The target is CueR, an HTH-type transcriptional regulator from Gammaproteobacteria: MIKNNSIENKMNINEIAKQTNLTAKSIRFYEKKGLITSPQRAANGYRQYGQQHINELNLIHQARLVGFSLPECKELIELYNNPHRRSADVKAKTLARIEAINEQIEKLQQMKNQLLDLANQCPGDGSEHCPIIEGLTCPKCAAN

The starting design is a 63-residue minibinder: MKAWVREAISDAEHMIREGQRAGDPMTLEQLRSYVEDSARENPGTPDDLAFLYAEARRLHAAA

The site on CueR combines positive side chains (K25, R28, K32, K33, R41, R47) with hydrophobic F29 and L70. The binder meets it with its first two helices and the loop between them. All structures and binding outcomes here come from computation, not experiment.

## Variant 1: position 37

With D37→E in the binder's second helix, predicted affinity falls below that of the start. Both acids form salt bridges with target K32, R41 and R47 and sit near the like-charged target E31. Glutamate also rests against R41, so the contacts don't explain the drop.

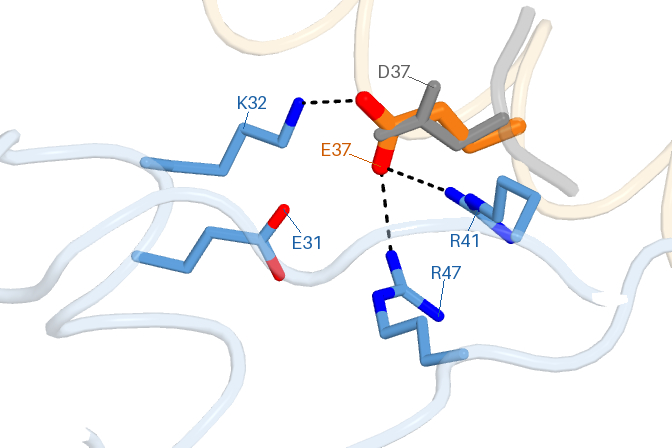
D37→E, with the old side chain in gray, the new in orange, and target E31, K32, R41 and R47 in blue. Each close-up shows one of several predicted models, with close polar atoms joined by dashes; the text counts only contacts that most of the models share.

## Variant 2: positions 15, 25 and 40

M15→W, P25→D and R40→E together score far below the start. Binder M15 nestles against target R28, F29 and K32, the P25 backbone hydrogen-bonds to target K33, and R40 lies near target R41. The variant cannot be placed reliably. Tryptophan may be too bulky here, but its effect isn't isolated.

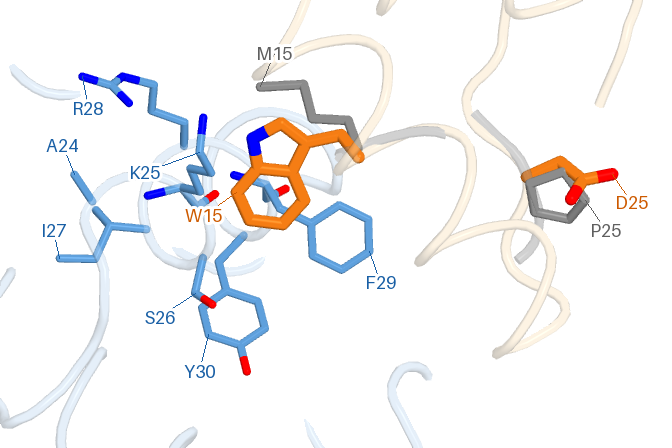
M15→W and P25→D laid onto the starting pose, near target K25, R28 and F29.

## Variant 3: positions 19, 40 and 41

Combining G19→R, R40→N and E41→T sends predicted affinity far below the start, with no dependable binding geometry. Binder G19 only grazes target F29, and arginine may not fit there. In the second helix, threonine lacks the charge that E41 uses to pair with target R41 and R47.

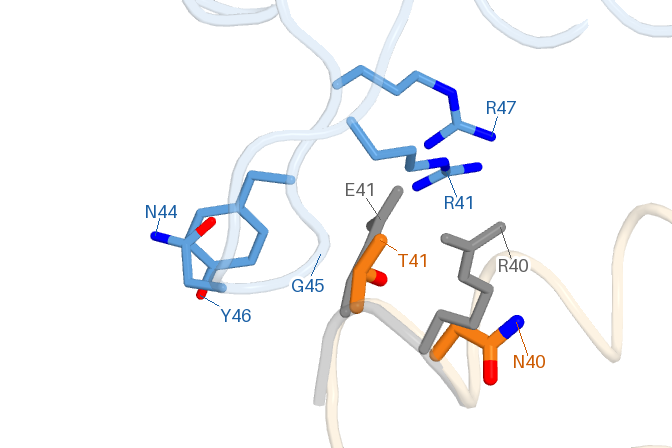
E41→T and R40→N laid onto the starting pose, beside target R41, N44 and R47.

## Variant 4: positions 11 and 41

D11→E with E41→R scores below the start, which remains the current lead. Binder D11 forms salt bridges with target K25 and R28, as E41 does with target R41 and R47. The new arrangement is uncertain, though an arginine facing those arginines would plausibly be repelled.

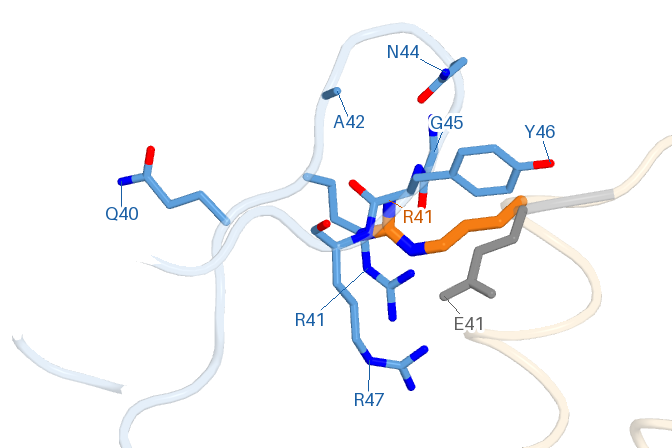
E41→R superimposed on the starting pose, facing target R41, G45 and R47.

## Variant 5: positions 30, 34 and 40

Q30→E, Y34→H and R40→E, all in the second helix, raise predicted affinity, and this variant becomes the current lead. Binder E30 trades a hydrogen bond with target K33 for a salt bridge, while H34 touches target K32 more lightly than tyrosine did. E40 only brushes target R41 and N44, but it removes a positive charge beside R41. That relief may help, although the three effects can't be separated.

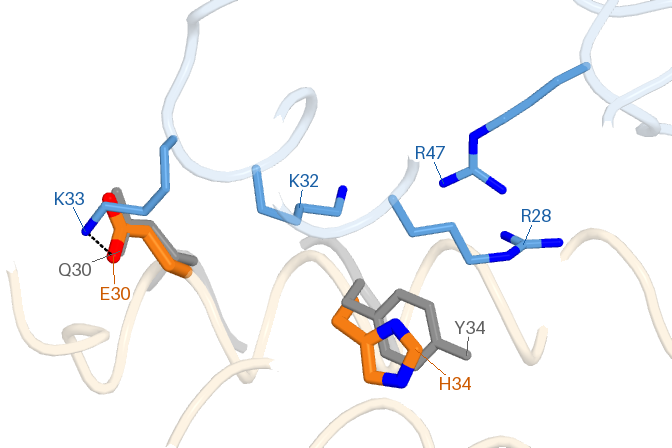
Q30→E and Y34→H with target R28, K32, K33 and R47.

## Variant 6: positions 7 and 18

E7→S and E18→I score far below the current lead. In the starting complex, these first-helix glutamates pair with target K25 and lean on target F29, respectively. No trustworthy pose emerges without them, perhaps because losing two acids weakens attraction to a positive site.

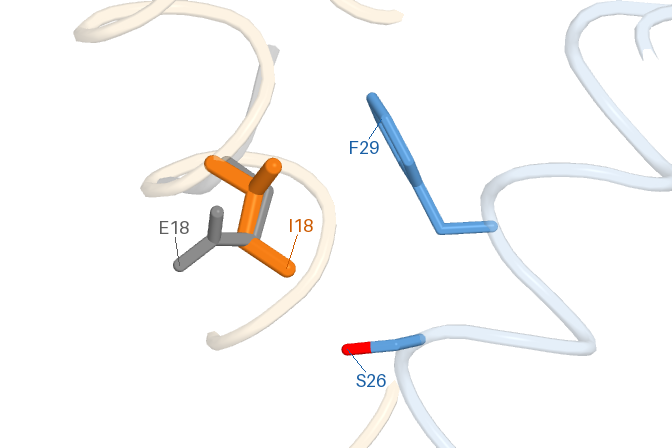
E18→I beside target S26 and F29.

## Variant 7: positions 16 and 30

With I16→V and E30→Q, predicted affinity rises, and both substitutions carry forward. The restored glutamine gives up the salt bridge to target K33 but hydrogen-bonds to that lysine and to the backbone of target K32. Binder position 16 has no lasting target contact before or after, so any contribution from valine is probably indirect.

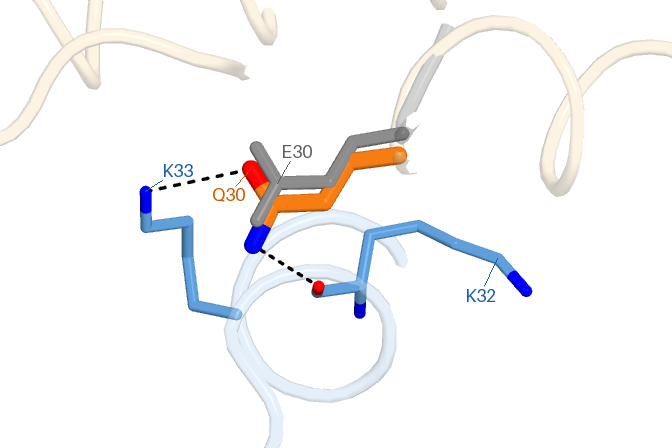
E30→Q next to target K32 and K33.

## Variant 8: position 14

H14→F in the first helix scores above the current lead and replaces it. Histidine lies against target K25, whereas phenylalanine reaches both K25 and S26. The gain belongs to this substitution alone, and likely comes from a larger, nonpolar ring covering more of the target helix.

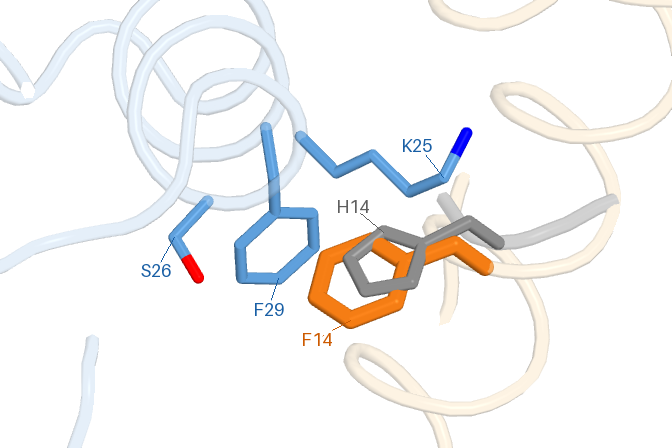
H14→F alongside target K25, S26 and F29.

## Variant 9: positions 11, 15 and 26

D11→W, M15→V and M26→Q make predicted affinity fall steeply, and the binder's placement becomes unclear. Tryptophan cannot keep D11's salt bridge to target K25. Valine is probably too short to span target R28, F29 and K32 as M15 does, and glutamine puts a polar group where loop residue M26 meets target F29 and K33. Any of these could matter.

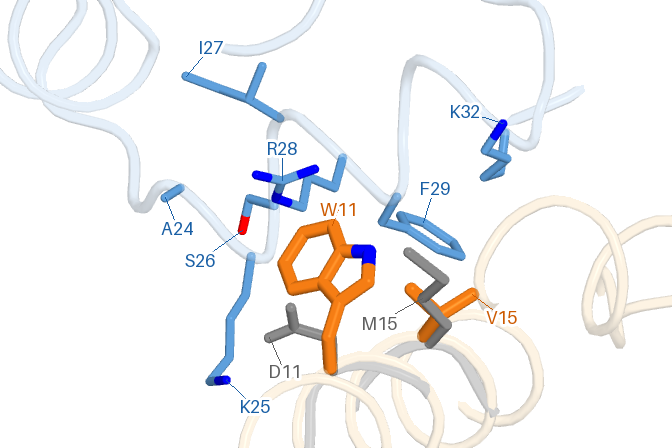
M15→V and D11→W laid onto the current lead's pose, near target K25, R28, F29 and K32.

## Variant 10: position 30

Q30→E alone leaves predicted affinity about the same, so the current lead keeps glutamine. A salt bridge to target K33 replaces the hydrogen bonds to K33 and the K32 backbone, and binder M26 loses touch with K33. This apparently even trade hints that I16→V contributed in variant 7, although position 14 has changed since then.

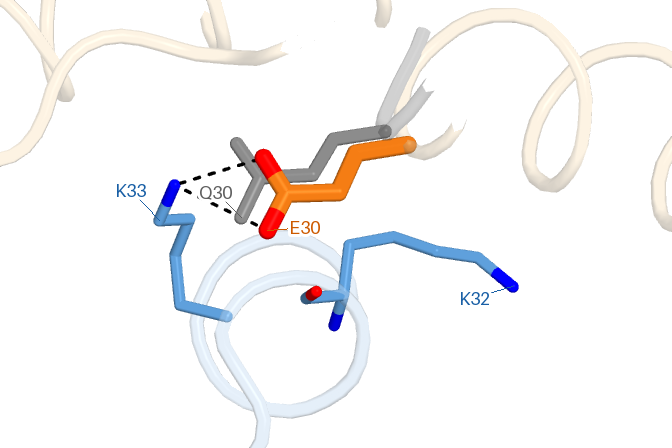
Q30→E beside target K32 and K33.

## Variant 11: position 26

M26→F in the loop scores below the current lead. The ring keeps methionine's contacts with target F29 and K33 and adds K32, while binder F14 gains contact with F29. However, binder Q30 loses its hold on K33, and binder D24 parts from target L70. The rigid ring seems to fit at its neighbors' expense.

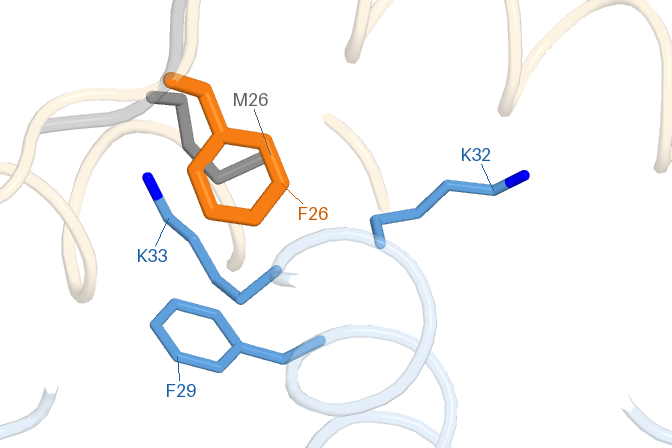
M26→F among target F29, K32 and K33.

## Variant 12: positions 18 and 34

After E18→D and H34→R, predicted affinity falls sharply, and no convincing complex is modelled. In the current lead, binder E18 rests on target F29 and H34 on target K32. Aspartate may be too short to reach the ring, and arginine may be repelled by the lysine.

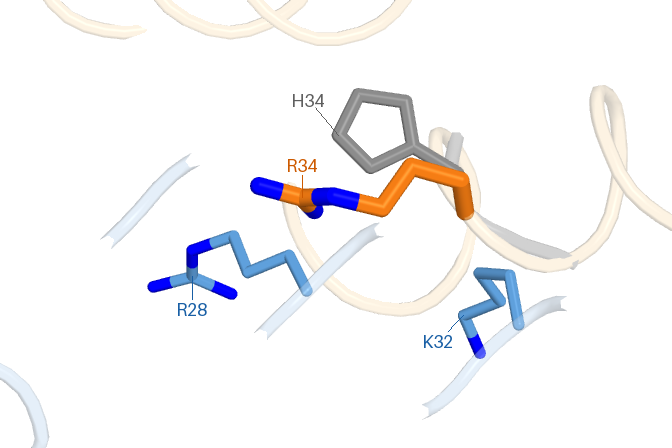
H34→R superimposed on the current lead's pose, near target R28 and K32.

## Variant 13: positions 14, 26 and 30

F14→W, M26→I and Q30→E score about level with the current lead and are not kept. W14 extends to target F29, I26 scarcely reaches target F29 and K33, and E30 forms a salt bridge with K33. Elsewhere, binder E18 pairs with target R64, but binder R21 also nears that positive charge. Binder S10 and D11 lose their polar bonds to target K25, and M15 leaves target R28. Gains and losses appear to cancel.

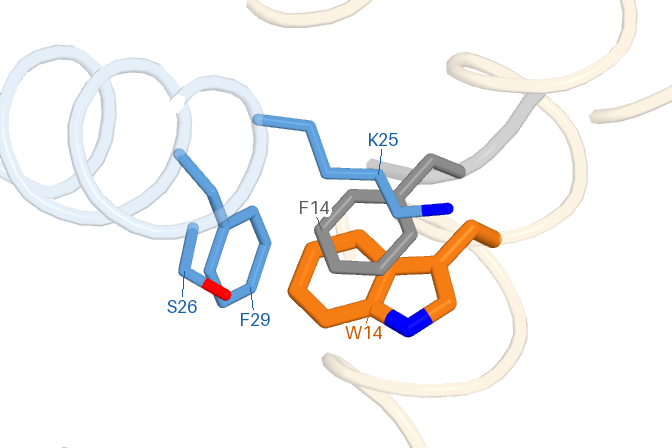
F14→W with target K25, S26 and F29.

## Variant 14: position 19

G19→M by itself scores far below the current lead and leaves the pose unresolved. Glycine makes only glancing contact with target F29, but that need not mean there is room to spare. Together with variant 3, this suggests that the first helix approaches too closely here to accept a long side chain.

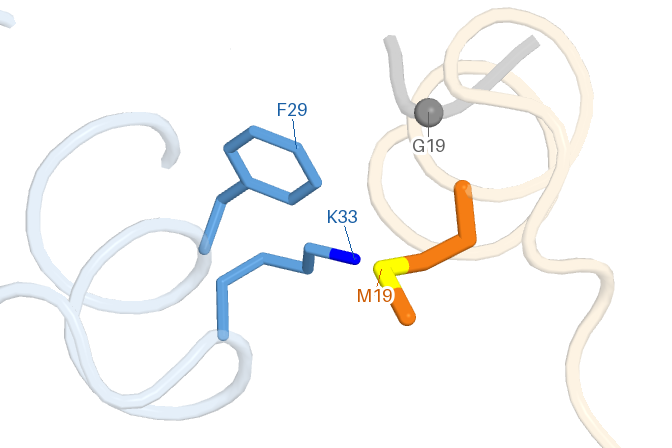
G19→M laid onto the current lead's pose, by target F29 and K33.

## Variant 15: positions 22 and 30

With A22→G and Q30→D, predicted affinity holds roughly steady, and the current lead stays. Glycine swaps alanine's packing against target L70 for a hydrogen bond between their backbones. Aspartate replaces glutamine's contacts with a salt bridge to target K33, while binder D24 loses its backbone hydrogen bond to that lysine.

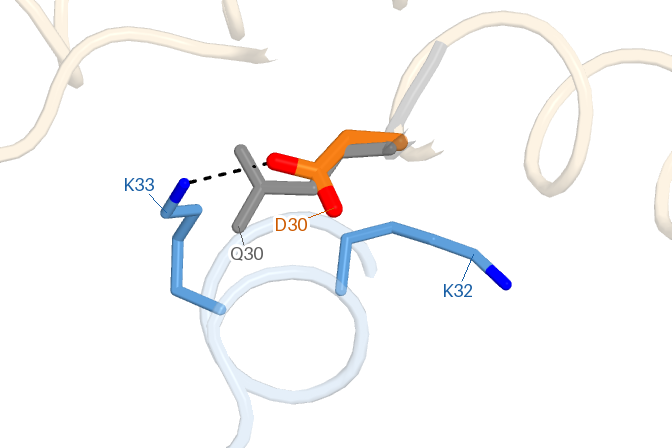
Q30→D near target K32 and K33.

## Variant 16: positions 10 and 14

S10→D plus F14→L brings a large fall in predicted affinity, with no reliable placement on CueR. Binder S10 hydrogen-bonds to target K25, and F14 covers target K25 and S26. Leucine may be a poor stand-in for a flat ring, or aspartate may unsettle the helix beside binder D11.

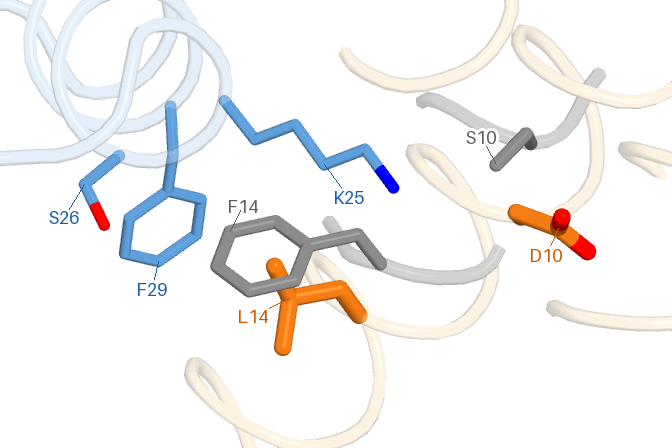
F14→L and S10→D laid onto the current lead's pose, with target K25, S26 and F29.

## Variant 17: positions 18 and 25

E18→Y and P25→Y score far below the current lead. Binder Y18 keeps the contact with target F29, adds packing against target Y30, and hydrogen-bonds to target Y30 and R64. Binder Y25 retains the backbone bond to target K33. These contacts don't account for the fall; the lost acid or the loss of proline's rigidity might.

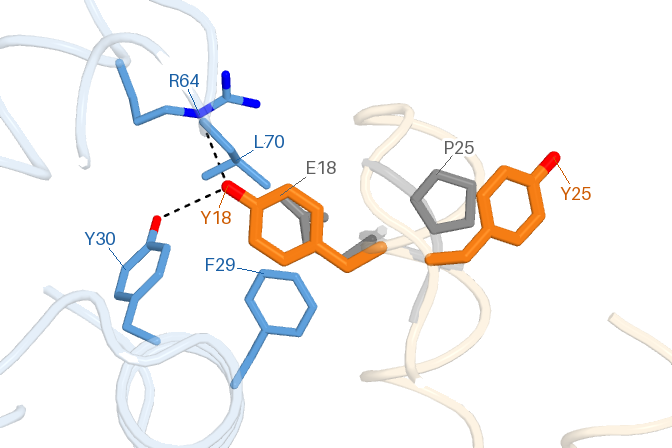
E18→Y and P25→Y with target F29, Y30, R64 and L70.

## What CueR wants from a binder

The best design overall is variant 8, which scores far above the start and carries H14→F, I16→V, Y34→H and R40→E: MKAWVREAISDAEFMVREGQRAGDPMTLEQLRSHVEDSAEENPGTPDDLAFLYAEARRLHAAA

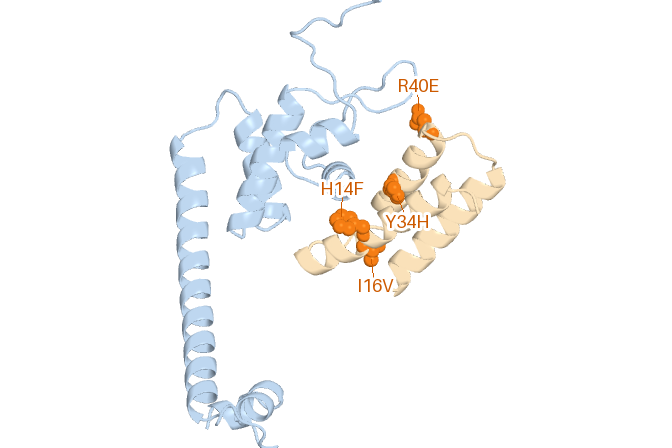
The final complex, with CueR in pale blue, the binder in pale orange, and side chains that differ from the start as orange spheres.

The predictions favor acids facing CueR's positive side chains, with close packing around its F29. In the confidently modelled final interface, binder D11 pairs with target K25, D24 with target K33, D37 with target K32, and both D37 and E41 with target R41 and R47. Position 37 prefers aspartate to glutamate. Binder S10, Q30 and S33 add hydrogen bonds, though glutamate does about as well at 30.

For packing, the predictions favor phenylalanine over histidine at binder position 14, and flexible methionine over phenylalanine at 26. Binder M15 and E18 also lie against target F29, while A22 meets target L70 and H34 meets target K32.

The clearest thing to avoid is a long side chain in place of binder G19. Arginine at binder positions 34, 40 or 41 also looks unfavorable, as does replacing D11, M15 or E18, although that evidence comes only from combined substitutions.